# A nanobody against an immunity protein 43 domain

The target was an immunity protein 43 domain-containing protein from Parabacteroides distasonis, and the binder a 125-residue nanobody. Every structure and reported effect comes from a computed model of the interface, not from measurement.

Target sequence: MNGGIVDLDFIDDERNKEFWSWYLTDCIKTACSDDRLPYPASTSKVTPSAKYIPYRTQLNLWKDDEKCCAYVNSIKEILAKMVAYAQWSKCDFYCYTVENTSYTKIYYYRGNEPVQFRLGINVTIHLSGKIEKLKDLMYSLCPQEGAFYLCKITIDKGNNMDIRFGYDTRYEELKKVFRDSDFSEDFSKYPRAEKFIPDWLADILKRKRISF

Starting design: QVQLQESGGGLVQAGGSLRLSCAASGRTFGIFEMGWFRKAPGKEREFVAAISLSDNVVYYADSVKGRFAFSRDNAKNTVYLQMNSLKPEDTAVYYCVAQQSVYDYNGDEIQADYWGQGTQVTVSS

Co-folded model of the target and the binder:
Amino acid sequence: MNGGIVDLDFIDDERNKEFWSWYLTDCIKTACSDDRLPYPASTSKVTPSAKYIPYRTQLNLWKDDEKCCAYVNSIKEILAKMVAYAQWSKCDFYCYTVENTSYTKIYYYRGNEPVQFRLGINVTIHLSGKIEKLKDLMYSLCPQEGAFYLCKITIDKGNNMDIRFGYDTRYEELKKVFRDSDFSEDFSKYPRAEKFIPDWLADILKRKRISF
Amino acid sequence: QVQLQESGGGLVQAGGSLRLSCAASGRTFGIFEMGWFRKAPGKEREFVAAISLSDNVVYYADSVKGRFAFSRDNAKNTVYLQMNSLKPEDTAVYYCVAQQSVYDYNGDEIQADYWGQGTQVTVSS
Repeated sequence: MNGGIVDLDFIDDERNKEFWSWYLTDCIKTACSDDRLPYPASTSKVTPSAKYIPYRTQLNLWKDDEKCCAYVNSIKEILAKMVAYAQWSKCDFYCYTVENTSYTKIYYYRGNEPVQFRLGINVTIHLSGKIEKLKDLMYSLCPQEGAFYLCKITIDKGNNMDIRFGYDTRYEELKKVFRDSDFSEDFSKYPRAEKFIPDWLADILKRKRISF
Repeated sequence: QVQLQESGGGLVQAGGSLRLSCAASGRTFGIFEMGWFRKAPGKEREFVAAISLSDNVVYYADSVKGRFAFSRDNAKNTVYLQMNSLKPEDTAVYYCVAQQSVYDYNGDEIQADYWGQGTQVTVSS
């Protein structure tokens, strides 16, 4: 059975929590017993495209915002259930979101070696949907600072979470997926003050004749 | 990029039927799942149905099981959602979604989600 597809609106509806729990469990069992994507994770280096990263107050403010925390906690619960059920040592979840496009990559660990893992469309879209809402909320806390392009979450089996946000780095691995127009459209939805615009983004906006 | 084109939406009376279609075009290599989600005003978007392209296994939300039938034609990049016994609560914008494997410069897999523009389904009482 391909257990990668789950109606996650069932999780948020009390009437459907038992079904969602069963379906997610079956999805995780299938993924864990099927090593169809057992690639070692490559080491990614931080892109050197931004030499100065300006201070962003939204990175502190979201921790005191009830709605931001609710989305982060919801994501944490989903990932923590996966880690606990599958008995992984930890899970790395990356969500890249530029304009209306989201991309994910997921690693799990049983020892020191990460293994890439594929979730079904329902679970992946549910997670990326929460990240997109978090992006909107964090942006609204301090709009002049812009919105993040990347959210990385690590959850270990002890339920310890690390969450990080990327704003200023255009990762080389994402150039195949994101076009310059994706970044200029994202800027139109989430404008930034000039001091938060890295040189590469400024170049894109100038070529597209977008004022900043 | 993958481009998704939905069609088949419209206005229908309760108990009626509609057939939605979604055609994927453009850079379709690596699509491994396709599905339908719906969004009604004031509600979170809701999973409806999806198909795994590797084994053609279909999954339904409980709210549509027995009423909706998801199928795929021989031209691997087009899927259909046959919606029967429609109820007013089925009223929503229906979105086709495709999930594609994209590889970064390190060879790591990225799961990209591509959305159609949506098609309105309205079920009158």

Numbering is sequential along each chain, without antibody conventions. The starting design engaged the target mainly through CDR3. Binder Ile110, Gln111, Ala112 and Tyr114 lay along the target strand at Tyr103 to Lys105. Binder Asp104 and Asp108 formed salt bridges with target Lys105, and binder Glu109 with target Arg118. Alongside, binder Phe37, Val97, Gln99 and Trp115 covered the target helix bearing Ile121 and Ile125. Each design was compared with the baseline, the best design up to that point.

## Tyr59 to Leu and Gln99 to Leu

Tyr59 to Leu with Gln99 to Leu was predicted to strengthen binding, and the pair was carried forward. In CDR3, Leu99 kept the glutamine's packing on target Ile121 and added Thr124, plausibly a better match for this largely nonpolar surface. In CDR2, Tyr59 had lacked a steady contact, and Leu59 only grazed target Asn122. Binder Glu44 lost its salt bridge to target Lys133. Neither substitution was tested alone.

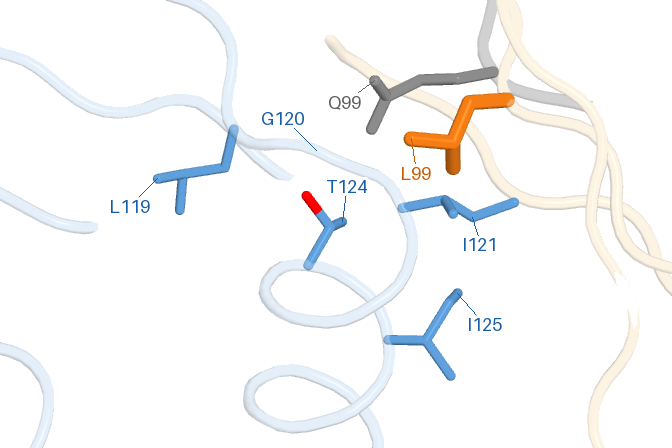
Gln99 to Leu beside target Ile121, Thr124 and Ile125, with the old side chain gray, the new one orange and target residues blue. Each close-up shows one of several predicted models, with close polar atoms joined by dashes; a bond that most other predictions lack is treated as absent in the text.

## Gly107 to Leu

Against the baseline, the Gly107 to Leu variant was probably a far weaker binder, and it was dropped. This CDR3 glycine had made no steady target contact. The variant could not be placed reliably on the target, leaving no contacts to explain the result.

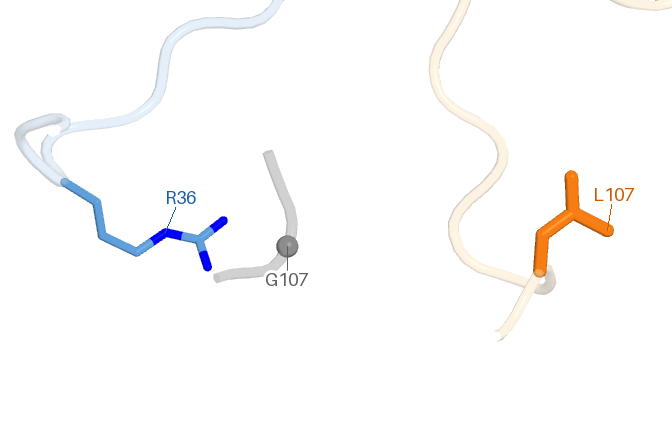
Gly107 to Leu near target Arg36, with the variant laid onto the earlier design's pose.

## Ala50 to Ser

Ala50 to Ser improved predicted affinity and entered the baseline. Both side chains at this CDR2 position only brushed target Ile121. Elsewhere, binder Asp62 came near the like-charged target Glu18. These contacts did not account for the gain.

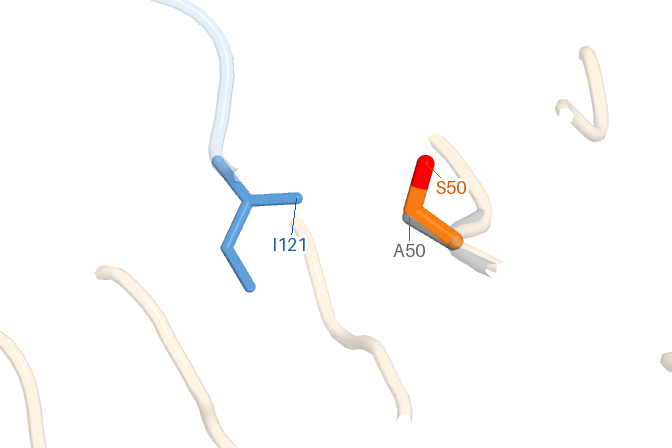
Ala50 to Ser near target Ile121, with the old binder laid onto the new pose.

## Val97 to Pro and Leu99 to Asp

Modelled binding after Val97 to Pro and Leu99 to Asp was far worse than the baseline's, so both were discarded. Pro97 still packed on target Ile121 and Ile125. Asp99 kept the Ile121 contact but exchanged packing on target Thr124 for a hydrogen bond. The pose shifted, and binder Gln111 lost its own hydrogen bond to Thr124. A charge beside nonpolar residues may have been costly, as may proline's constraint on the backbone.

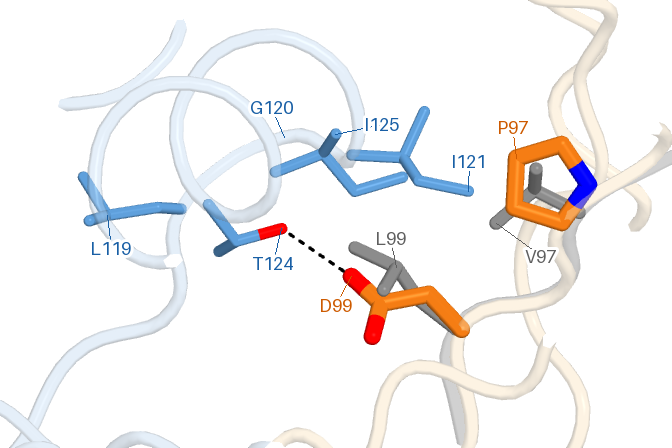
Val97 to Pro and Leu99 to Asp beside target Ile121, Thr124 and Ile125.

## Val58 to Thr

Introducing Val58 to Thr left predicted affinity about the same, and the baseline stood. Neither of these similarly shaped residues made a steady target contact from CDR2. Neighboring Leu59, which in the baseline rested on target Trp22, lost that contact without evident cost.

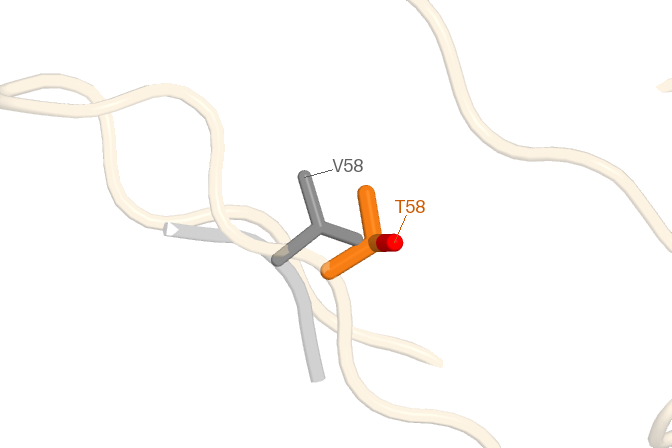
Val58 to Thr, with no target residue close enough to draw.

## Leu59 to Phe and Asp104 to Tyr

Leu59 to Phe with Asp104 to Tyr was predicted to weaken binding greatly and was not kept. Phe59 retained target Trp22 but exchanged Phe19 for Gly4 and Tyr23. In CDR3, Tyr104 gave up the salt bridge to target Lys105, instead packing on target Glu173 and hydrogen-bonding to its backbone. Binder Gln111 also lost contacts with target Leu119 and Thr124. The added aromatic contacts did not yield a better interface, though either substitution could have been responsible.

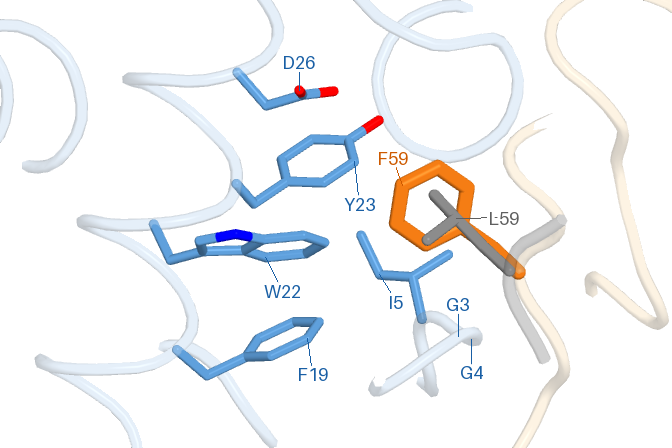
Leu59 to Phe among target Gly4, Phe19, Trp22 and Tyr23.

## Phe32 to Ile and Glu109 to Asp

The variant with Phe32 to Ile and Glu109 to Asp was probably a weaker binder than the baseline, which stayed. In CDR1, Ile32 packed on target Arg118 as phenylalanine had. Asp109 preserved the salt bridge to Arg118 and the backbone hydrogen bond to target Gln116, but lost glutamate's packing on target Leu37, and the pose moved. Both replacements were smaller, so a looser fit around the arginine was a possible cause.

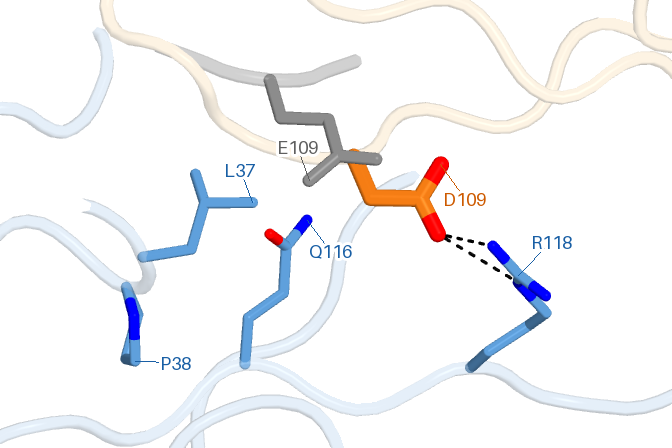
Glu109 to Asp near target Leu37, Gln116 and Arg118.

## Gly107 to Leu with Ser50 present

Gly107 to Leu, now in the Ser50 baseline, weakened predicted affinity and was set aside. Where glycine had no steady partner, leucine just reached target Tyr39, while binder Gln111 lost its hydrogen bond to target Thr124. The larger side chain apparently gained too little to offset changes elsewhere in the loop.

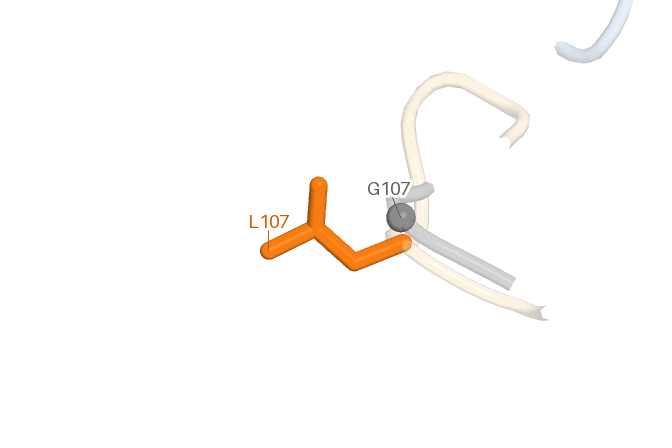
Gly107 to Leu, with no target residue close enough to draw.

## Val97 to Ile and Glu109 to Gln

Computed binding after Val97 to Ile and Glu109 to Gln fell far below the baseline's, and neither was retained. Ile97 kept valine's contacts with target Ile121 and Ile125. Neutral Gln109 held the backbone hydrogen bond to target Gln116 but lost both the Arg118 salt bridge and the Leu37 packing, and the pose shifted. The missing charge was a plausible contributor, although extra bulk at position 97 could not be excluded.

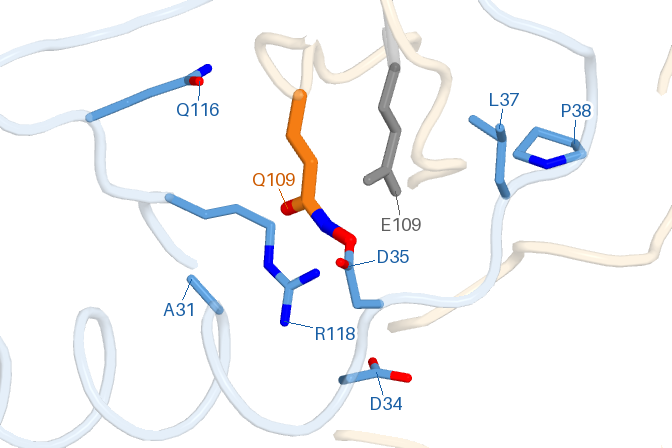
Glu109 to Gln near target Leu37, Gln116 and Arg118.

## Ile110 to Leu

Introducing Ile110 to Leu raised predicted affinity, giving a new baseline. In the baseline it replaced, this CDR3 isoleucine had packed only on target Tyr103, whereas leucine also reached Tyr96, Lys105 and Leu174. The two residues are isomers, so shape was the likely reason. Branching farther from the backbone seemed to let leucine fill the space between the target's strand and helix.

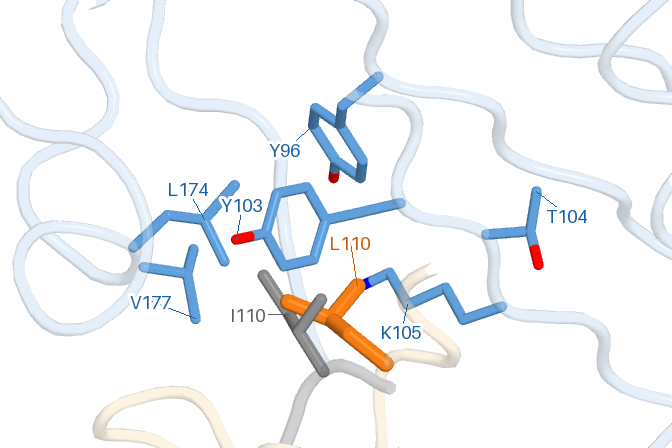
Ile110 to Leu among target Tyr96, Tyr103, Lys105 and Leu174.

## Gly107 to Leu with Leu110 present

In the Leu110 baseline, Gly107 to Leu was predicted to leave binding essentially unchanged, and it was not adopted. In a shifted pose, Leu107 packed on target Glu173 and made a backbone hydrogen bond to target Lys105, contacts glycine had lacked. However, binder Tyr105 and Asp113 lost backbone hydrogen bonds to target Glu173 and Ser102, respectively. Gains and losses may have cancelled, suggesting that leucine's cost depended on its context.

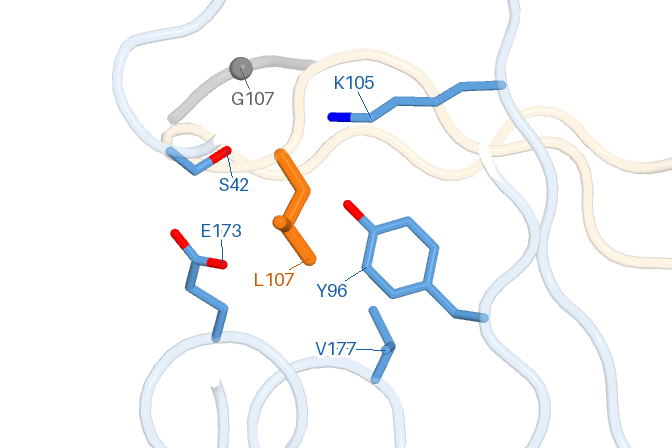
Gly107 to Leu near target Lys105 and Glu173, with the old binder laid onto the new pose.

## Ser101 to Ile

The Ser101 to Ile variant probably bound about as well as the baseline, which was kept. This CDR3 position traded a hydrogen bond to target Arg118 for packing against it, while binder Asp113 lost hydrogen bonds to the backbone of target Ser102. Arginine offers both a polar tip and an aliphatic stem, which may explain why either partner served.

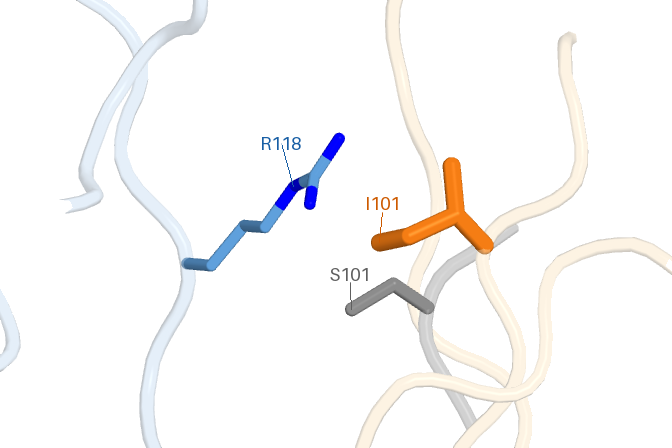
Ser101 to Ile beside target Arg118.

## Ser52 to Arg and Ala112 to Val

Ser52 to Arg with Ala112 to Val improved predicted affinity, and both joined the baseline. In CDR2, serine had only skimmed target Trp22, whereas the long, positive Arg52 formed a salt bridge with target Asp26. In CDR3, Val112 packed on target Val177 in place of alanine's contact with Tyr103. As the pose shifted, binder Phe37 reached target Ile121, and binder Gln111 and Asp113 gained hydrogen bonds to the target's Phe117 backbone and Ser102, respectively. Both substitutions suited their new partners, but their contributions were not separated.

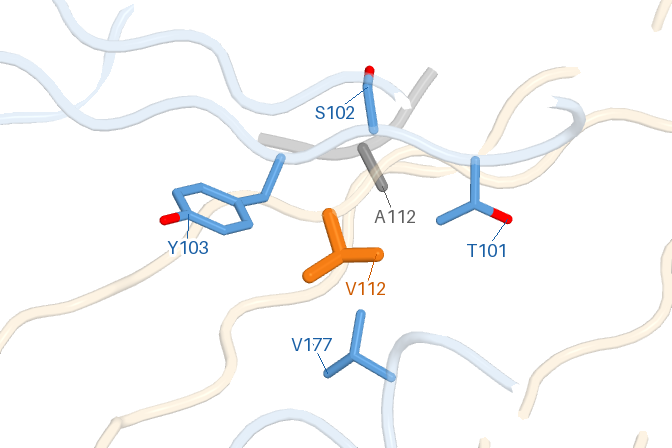
Ala112 to Val near target Tyr103 and Val177.

## Asn106 to Gly

Predicted binding after Asn106 to Gly was worse than the baseline's, so asparagine remained. It had no steady target contact in the baseline, and glycine came only marginally against target Thr43. Yet the pose moved, undoing the contacts of binder Phe37, Gln111 and Val112 with target Ile121, Phe117 and Val177, respectively. Glycine's flexibility may have unsettled CDR3.

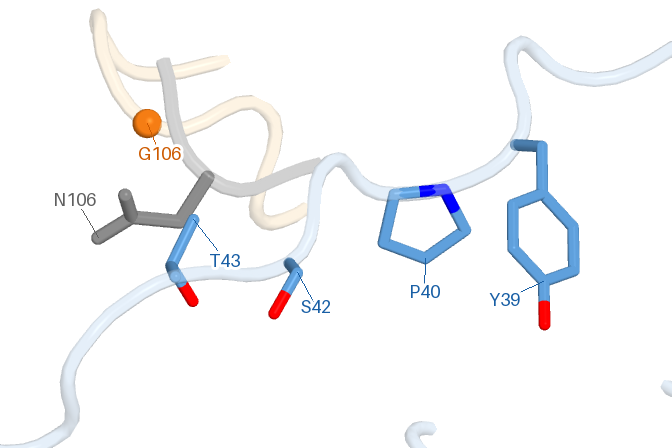
Asn106 to Gly near target Tyr39, Ser42 and Thr43.

## Ser50 to Phe and Asp104 to Leu

Introducing Ser50 to Phe and Asp104 to Leu sharply lowered predicted affinity, and both were rejected. Where serine had only brushed target Ile121, Phe50 packed on it and on target Phe19 and Tyr23. Leu104 kept the packing on target Glu173 while removing a like-charge pairing. The pose shifted, separating binder Phe37 from Ile121 and breaking binder Asp113's hydrogen bond to target Ser102. The bulky ring may have displaced the binder. Asp104 no longer bridged to target Lys105 in this baseline, so loss of that bridge could not explain both poor results involving position 104.

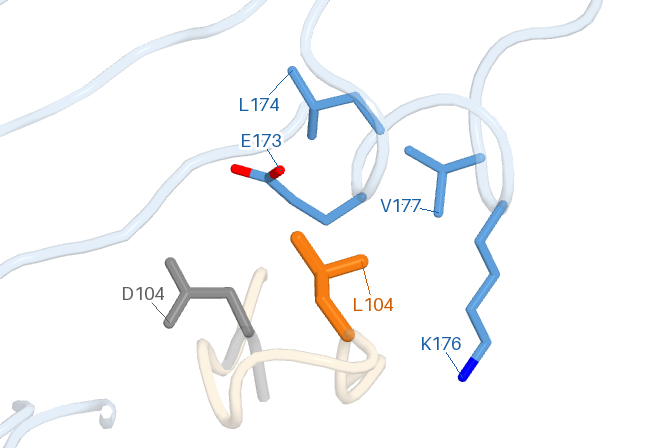
Asp104 to Leu near target Glu173, Lys176 and Val177.

## The final design and what the target favors

The best design carried Ala50 to Ser, Ser52 to Arg, Tyr59 to Leu, Gln99 to Leu, Ile110 to Leu and Ala112 to Val. It was predicted to bind far better than the start, with a confidently modelled interface.

Final sequence: QVQLQESGGGLVQAGGSLRLSCAASGRTFGIFEMGWFRKAPGKEREFVASIRLSDNVVLYADSVKGRFAFSRDNAKNTVYLQMNSLKPEDTAVYYCVALQSVYDYNGDELQVDYWGQGTQVTVSS

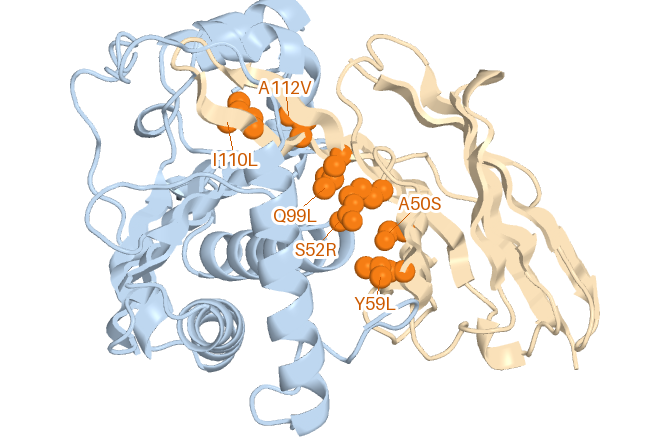
The final complex, with the target pale blue, the binder pale orange and side chains that differ from the start as orange spheres.

The predictions favored moderately sized nonpolar side chains on two target surfaces. Binder Val97 and Leu99, with Phe37 and Trp115, covered the helix at Ile121, Thr124 and Ile125. Binder Leu110 and Val112 met the patch formed by Tyr103, Leu174 and Val177. Between these surfaces, binder Gln111 and Asp113 paired backbone to backbone with target Thr104 and Ser102. The favored design also matched charges, with binder Glu109 at target Arg118, Asp108 at Lys105 and Arg52 at Asp26. Binder positions 58 and 101 tolerated the alternatives tried.

The predictions argued against glycine at binder position 106 and never favored leucine at 107. On the weaker evidence of paired substitutions, they also discouraged replacing Val97 or Asp104, placing a charge at 99, shortening or neutralizing Glu109, shrinking Phe32, and putting phenylalanine at 50 or 59.